Walking a two-helix binder across the surface of a fungal decapping protein

The surface covered here is one face of mRNA-decapping enzyme subunit 1 from Mucorales, a protein that helps remove the cap from messenger RNA. The face combines a helix near the start of the chain, parts of two strands and several loops, so greasy patches lie beside charged and polar groups. The binder is a 79-residue miniprotein that meets it with two helices. The complexes and the binding outcomes described below were all computed from models, not measured, and whether any of these designs binds in reality is unknown.

Target sequence: MDLVARKKLNLEVLKRHDPNISDILDQSAHAVVYKFDTEKTSWEKLGYEGVIFLTQGKNAPYFGLYVLNRLSIENFSLHLTDFEEINLTDEFIIYQTSEGVANALWLYEKKDRERILAKILK

Starting binder sequence: GLEEKIKLLIKLEKELKEFTKELGKNFQYNVSEQLKRAAKSKDSEEEKLDKLIDLVLKFYVIFINLMDMPEEQRKEILQ

Co-folded model of the target and the binder:
Amino acid sequence: MDLVARKKLNLEVLKRHDPNISDILDQSAHAVVYKFDTEKTSWEKLGYEGVIFLTQGKNAPYFGLYVLNRLSIENFSLHLTDFEEINLTDEFIIYQTSEGVANALWLYEKKDRERILAKILK
Amino acid sequence: GLEEKIKLLIKLEKELKEFTKELGKNFQYNVSEQLKRAAKSKDSEEEKLDKLIDLVLKFYVIFINLMDMPEEQRKEILQ
Repeated sequence: MDLVARKKLNLEVLKRHDPNISDILDQSAHAVVYKFDTEKTSWEKLGYEGVIFLTQGKNAPYFGLYVLNRLSIENFSLHLTDFEEINLTDEFIIYQTSEGVANALWLYEKKDRERILAKILK
Repeated sequence: GLEEKIKLLIKLEKELKEFTKELGKNFQYNVSEQLKRAAKSKDSEEEKLDKLIDLVLKFYVIFINLMDMPEEQRKEILQ
């Protein structure tokens, strides 16, 4: 399947899950979502793993991250307005929610980590 | 209509079955369990068909993106 046809399929499927999505700005083949557990002082998986997309929407909030979850029916969605800071530390893209809780995205593809973070910060 | 959604679902599930053989039993189990749970919902028949189609298409997208990776990497992810 060529790249144009693949993007079209990915976008059509994303629109079925979130009708606000209008374009795909970037993607990575496999991501894992974590939350920092302050009691255990360790990263704990939140139960979302799968292909991740950097998305553009028709209405505010215009930009987000969307994970098509292979582990359960529930997908993961994060709007870029939902966090205060985001950084790449070691292998994790770490962000803090407005409530101060640290979460992380782990992208299997090392080369995708800096590229996607750079687009998020624009 | 309802009939067209049923025909689409049958076609997509056939394609999904062939593709999931490439990814191993853990992936097949996750696909089967999510489809079972969506089919058992108390939604209307049309809403259940929409959810099933959405799920099959989700797995198809997941599949094509995993198949872009070398086989050893896919196995590591899907363990």

In the starting model, the binder's second helix did most of the work. Its V61 sat among target residues N10, V13, F53 and L68, while its K58 reached the target loop running from L68 to N75. D54 and D68 formed salt bridges with target R16 and R6, and N65 hydrogen-bonded to target Q27. Farther along, M69, Q73, E76 and I77 lay against target Y108. From the first helix, Q34 and R37 touched the loop around target I73. Each round below tested one or more mutations against the parent sequence, meaning the best design so far.

The first round combined K58→L/N65→Q/D68→Q/I77→M. The set was evaluated for its effect on binding to the target, and the predicted call was strongly unfavorable, so the parent sequence stayed as it was. K58 had hydrogen-bonded to the backbone of target N69, S72 and I73 and to N75, and D68 had paired with target R6. The variant could not be placed reliably, so its new contacts are unknown. Leucine cannot make lysine's hydrogen bonds, which may have contributed, but four changes came together.

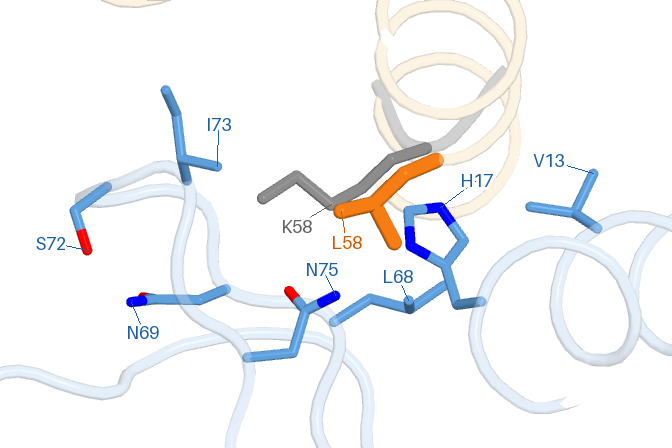
Close-up of K58→L laid onto the earlier design's pose, with the old side chain gray, the new one orange and target residues V13, H17, L68, N69, S72, I73 and N75 blue. These views use one predicted model apiece and draw its polar contacts as dashes; the description keeps to bonds found in a majority of the models.

The next round tried R37→Y/I64→G. Given this pair, the model would expect binding that is diminished, and the parent sequence was kept. Y37 still lay against target I73, and the backbone at position 64 still hydrogen-bonded to target R6. The listed contacts therefore do not explain the drop. Glycine did remove a greasy side chain near the target's first helix, which is a possible cause.

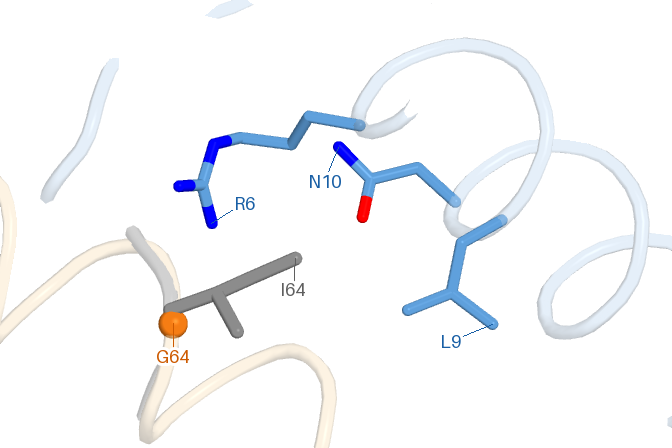
Close-up of I64→G with target residues R6, L9 and N10.

Then came N30→L/Q34→N/Y60→R, which was predicted to make binding weaker; none of the three was carried forward. Q34 had hydrogen-bonded to the backbone of target R70 and I73, whereas the shorter N34 kept only the bond to I73. L30 had little contact, and R60 still touched target L9. Elsewhere, D54 and K58 lost contacts with target R16 and H17. The shorter reach of asparagine may have mattered, though the mutations cannot be separated.

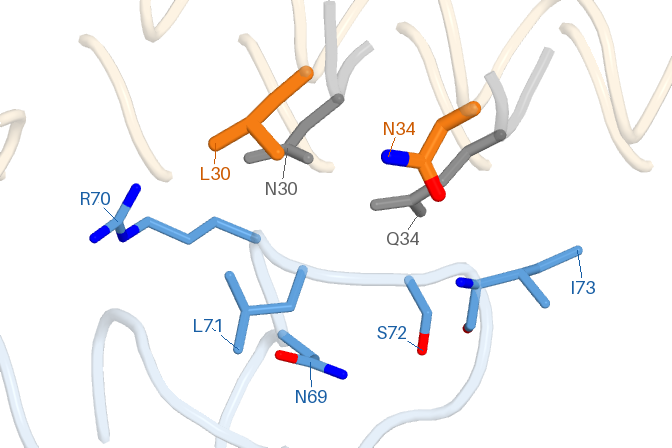
Close-up of Q34→N and N30→L with target residues N69, R70, L71, S72 and I73.

It was binding to the target that was assessed for the N65→A/E72→R variant; it was predicted to bind more strongly than the parent sequence, and it became the new parent. N65 had hydrogen-bonded to target Q27 and rested on V51. A65 gave up that bond and settled against target A29 and V51. R72, like E72 before it, had no lasting contact with the target. Alanine's small, nonpolar side chain plausibly suited those neighbors, but the gain belongs to the pair.

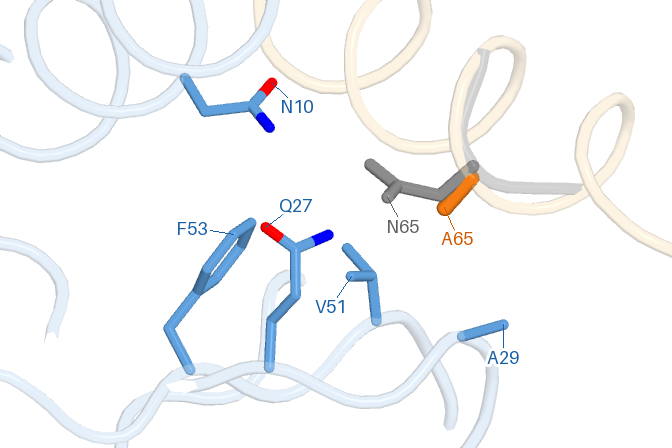
Close-up of N65→A with target residues N10, Q27, A29, V51 and F53.

With A65 and R72 in place, I64→G/M69→L/L78→Q was tested. This variant showed poorer predicted binding, and the parent sequence was retained. G64 lost the side-chain contact with target R6, although its backbone hydrogen-bonded there. L69 kept target A29 but exchanged Y108 for E109, and Q78 had only slight contact with R70, where L78 had rested. Lost nonpolar contact is a reasonable explanation, without showing which mutation mattered most.

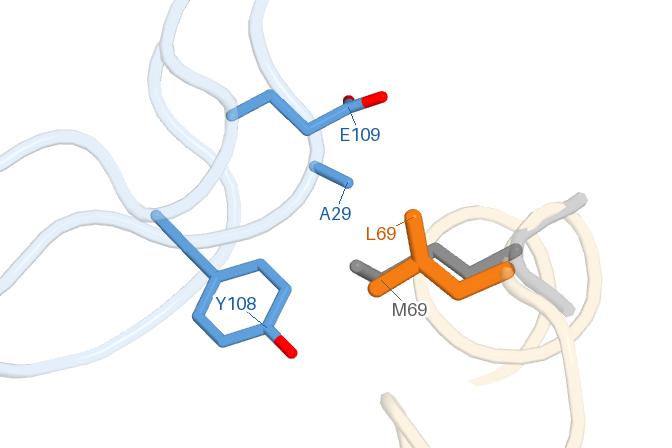
Close-up of M69→L with target residues A29, Y108 and E109.

The following round joined R37→L/V61→E/I62→V/A65→I. As long as these mutations are included, the binder is predicted to underperform the parent sequence by a wide margin, so they were dropped. V61 had occupied a largely greasy site formed by target N10, V13, F53 and L68. No reliable placement emerged for the variant, leaving its new contacts unknown. A charged glutamate would be expected to fit poorly in such a site, although the other three mutations may also have contributed.

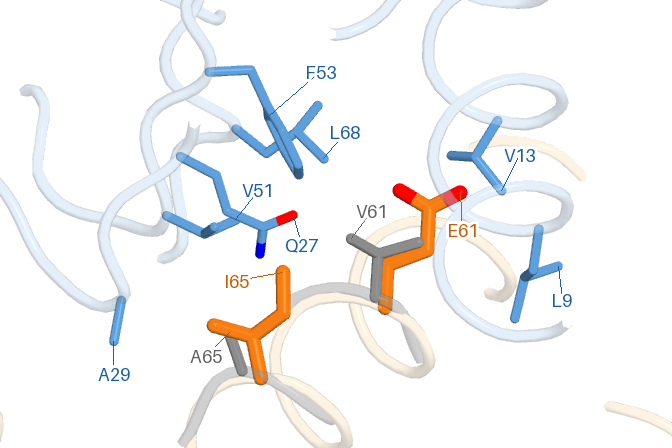
Close-up of V61→E and A65→I laid onto the earlier design's pose, with target residues L9, V13, Q27, A29, V51, F53 and L68.

D50→E/D54→S moved attention to the start of the second helix. The pair was evaluated for its effect on binding to the target, and the predicted call was neutral; the parent sequence did not change. D54 had formed a salt bridge with target R16. S54 lost it but kept a backbone hydrogen bond to H17, while E50 formed a new salt bridge with R16. One acidic partner may simply have replaced the other.

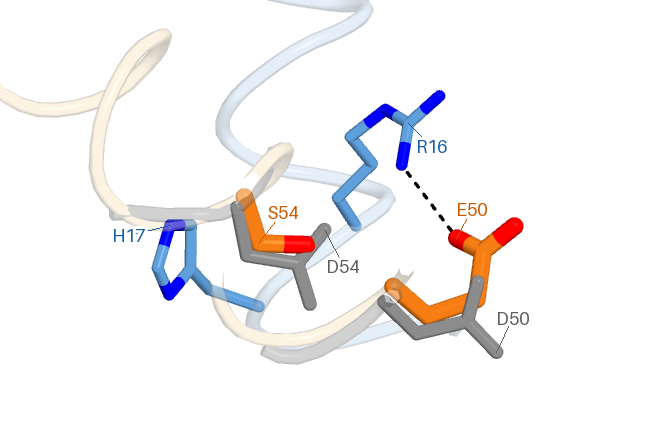
Close-up of D54→S and D50→E with target residues R16 and H17.

Next came Q34→E/D54→T/A65→N. Given these mutations, the model would expect binding that is improved, and all three entered the parent sequence. E34 kept only a slight contact with target I73. T54 hydrogen-bonded to target R16 and touched H17, and N65 hydrogen-bonded to both N10 and Q27. The binder's N26 and N30 also gained hydrogen bonds to R70. Asparagine's polarity matches N10 and Q27, but the improvement cannot be assigned to it alone.

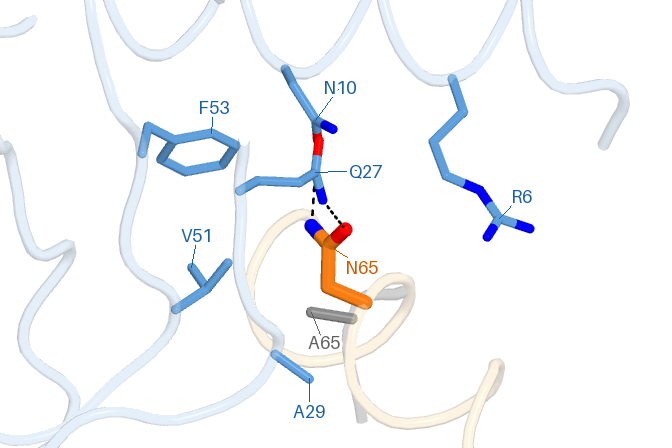
Close-up of A65→N with target residues R6, N10, Q27, A29, V51 and F53.

E33→F/L78→F added two aromatic rings. Together they were predicted to make binding no different, and the parent sequence was left alone. F33 stayed against target I73, as E33 had, and F78 stayed against R70. N30 and L55 gained contact with I73, while R37 lost its contacts with I73 and E74. These gains and losses may have offset one another.

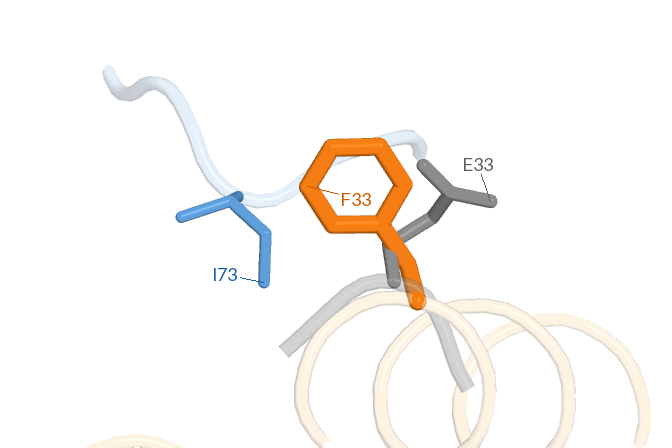
Close-up of E33→F with target residue I73.

For Q28→F/E34→F/Y60→I/P70→K, it was again binding to the target that was assessed; the variant was predicted to bind more strongly than the parent sequence and replaced it. K70 hydrogen-bonded to target Y108, where P70 had made no lasting contact. I60 had less contact with target L9 than Y60, but neighboring V61 now reached L9. F28 and F34 added little direct contact. The new polar contact at K70 may have helped, though the four mutations were not separated.

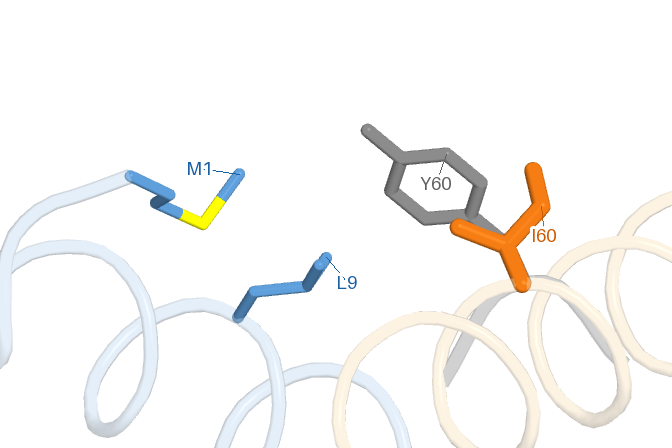
Close-up of Y60→I with target residues M1 and L9.

The Y29→L/T54→N/V61→I variant showed unchanged predicted binding, so the parent sequence was kept. L29 lost a slight contact with target L71. N54 retained its hydrogen bond to R16, and I61 still lay against L9, V13 and L68, trading N10 for F53. Isoleucine is only slightly larger than valine and equally nonpolar, which fits the small effect.

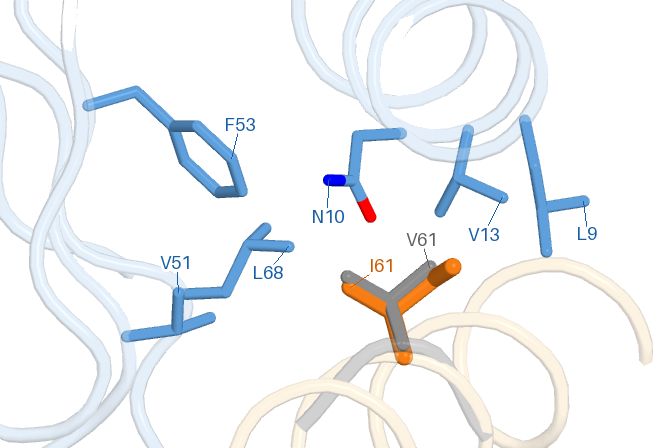
Close-up of V61→I with target residues L9, N10, V13, V51, F53 and L68.

A broader set followed: E15→P/E33→R/L57→D/K58→V. As long as it is included, the binder is predicted to fall far behind the parent sequence, and it was not adopted. D57 gained a salt bridge with target R16 but lost V13. V58 kept only slight contacts and none of lysine's hydrogen bonds to N69, S72, I73 and N75. P15 also lost a hydrogen bond to Y108. Loss of the lysine's polar contacts is a likely contributor, but not an isolated one.

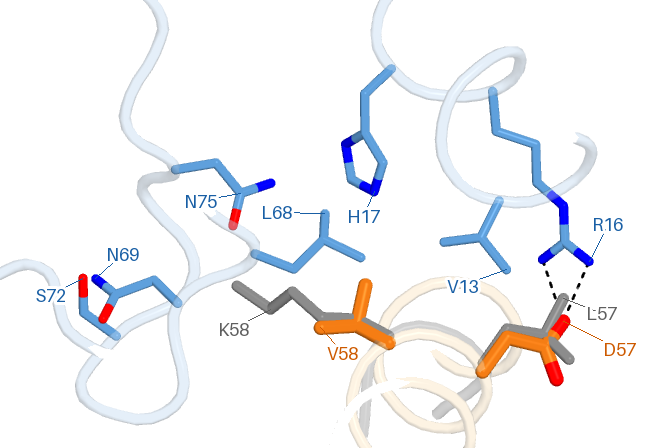
Close-up of K58→V and L57→D with target residues V13, R16, H17, L68, N69, S72 and N75.

N26→E/K58→M/M69→L was then evaluated for its effect on binding to the target, and the predicted call was strongly unfavorable; the parent sequence remained. E26 gained a salt bridge with target R70, and L69 kept the contacts of M69. M58 lay against V13, H17 and L68 but lost every hydrogen bond K58 had made. This suggests that greasy contact did not make up for the missing polar ones.

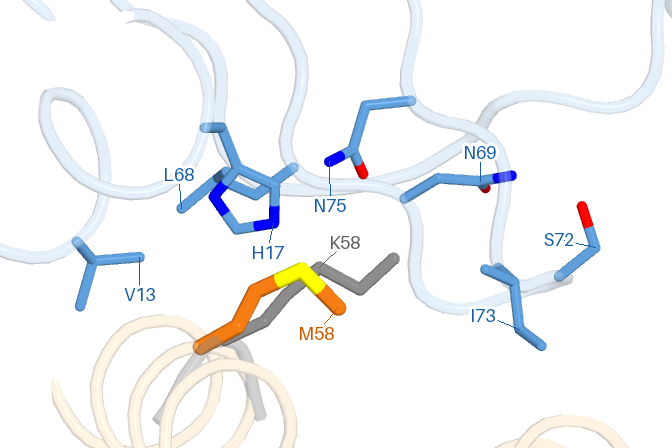
Close-up of K58→M with target residues V13, H17, L68, N69, S72, I73 and N75.

Given K58→E/F59→L/R72→K, the model would expect binding that is greatly diminished, and the parent sequence was retained. E58 hydrogen-bonded to target H17 and N75 but lost the loop-backbone bonds. L59 no longer touched R70, and K72 lost the salt bridge that R72 had formed with E109. Reversing the charge at position 58 may have hurt, but the other losses could have contributed.

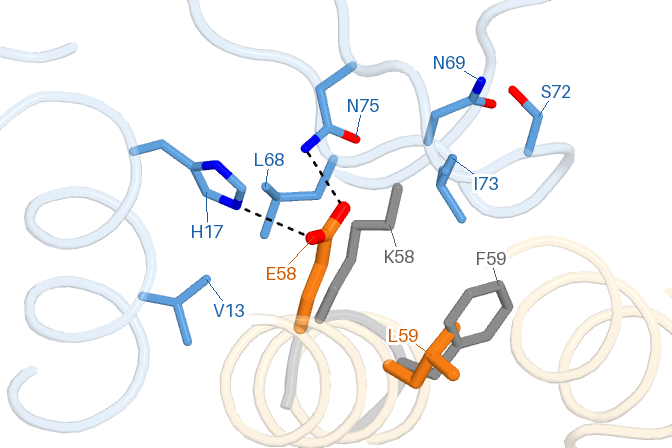
Close-up of K58→E and F59→L with target residues V13, H17, L68, N69, S72, I73 and N75.

Y29→L/F34→A/D50→Q/N65→E was predicted to make binding no different, and it was not carried forward. E65 kept the hydrogen bonds to target N10 and Q27 and added a salt bridge with R6. Q50, however, exchanged its salt bridge with R16 for a hydrogen bond, and A34 had as little contact as F34. Charge gained at one end and lost at the other may have balanced out.

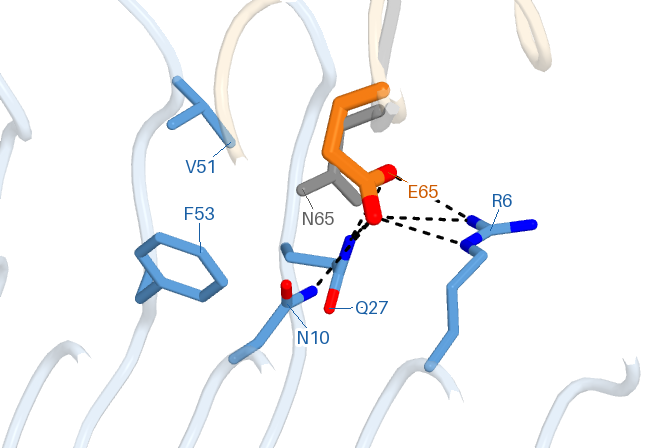
Close-up of N65→E with target residues R6, N10, Q27, V51 and F53.

It was binding to the target that was assessed for L23→I/R37→M/F59→M/V61→I; the variant was predicted to bind less strongly than the parent sequence, which stayed in place. M37 kept target I73 but lost the salt bridge with E74. I23 touched R70 only slightly, M59 still rested on R70, and I61 no longer touched N10. The lost charge pairing at position 37 is one possible cause.

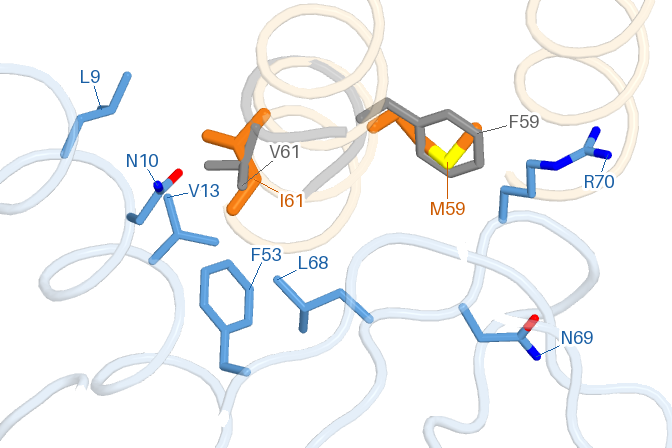
Close-up of V61→I and F59→M with target residues L9, N10, V13, F53, L68, N69 and R70.

The N65→Y/D68→Q variant showed poorer predicted binding, and neither mutation was adopted. Y65 kept the hydrogen bonds to target N10 and Q27 and spread over A29, V51 and F53 as well. Q68 still hydrogen-bonded to R6 but, being uncharged, lost the salt bridge. That loss may have outweighed the extra contact from tyrosine, whose bulk could also have been a burden.

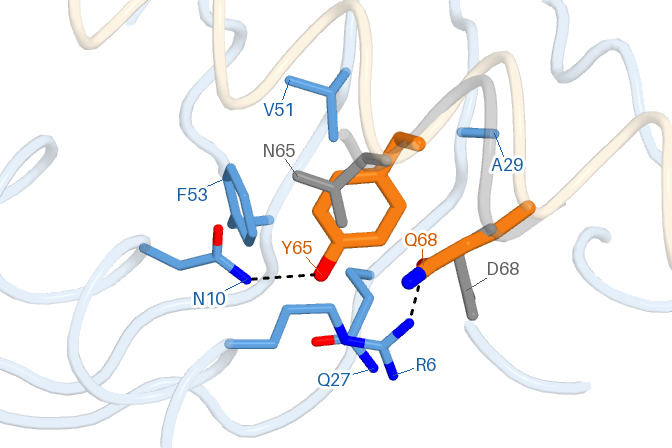
Close-up of N65→Y and D68→Q with target residues R6, N10, Q27, A29, V51 and F53.

The best design overall was therefore the one that came out of the Q28→F/E34→F/Y60→I/P70→K round. It was predicted to bind far better than the starting sequence, from which it also differs by Q34→F (by way of glutamate), D54→T and E72→R; position 65 went to alanine and returned to asparagine.

Final binder sequence: GLEEKIKLLIKLEKELKEFTKELGKNFFYNVSEFLKRAAKSKDSEEEKLDKLITLVLKFIVIFINLMDMKERQRKEILQ

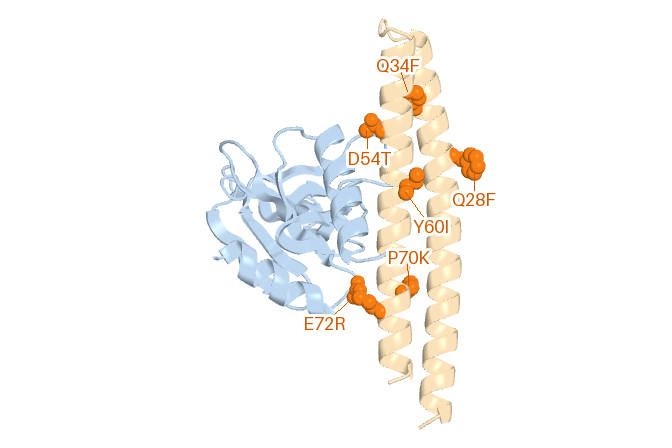
The whole final complex, with the target pale blue, the binder pale orange and the side chains that differ from the start shown as orange spheres.

What this target wants from a binder, according to the predictions, is a second helix that alternates between greasy and polar demands. Position 58 gives the most consistent signal: lysine reaches the backbone of N69, S72 and I73 and the side chain of N75, and every set replacing it with leucine, valine, methionine or glutamate fell far behind. Position 61 favors a small nonpolar side chain beside L9, V13 and L68; valine was kept, isoleucine gave mixed results in company, and the set with glutamate did badly.

Position 65 favors a compact polar residue facing N10 and Q27. Asparagine served well there, alanine and glutamate were tolerated in their sets, and larger or longer replacements appeared only in losing ones. An acidic residue at 68 suits R6, since both sets with glutamine lost ground. Near R16, positions 50 and 54 were more forgiving, provided some polar or acidic partner remained. Isoleucine at 64 and arginine at 37 are also worth keeping, though with less certainty, because their replacements were never tested alone.

Toward Y108 and E109, the final model uses K70 and R72, which suggests that polar and positively charged groups suit that edge. The predictions advise against giving up the lysine at 58, putting charge into the greasy site around 61, or counting a new contact as a gain without asking what was lost to make it.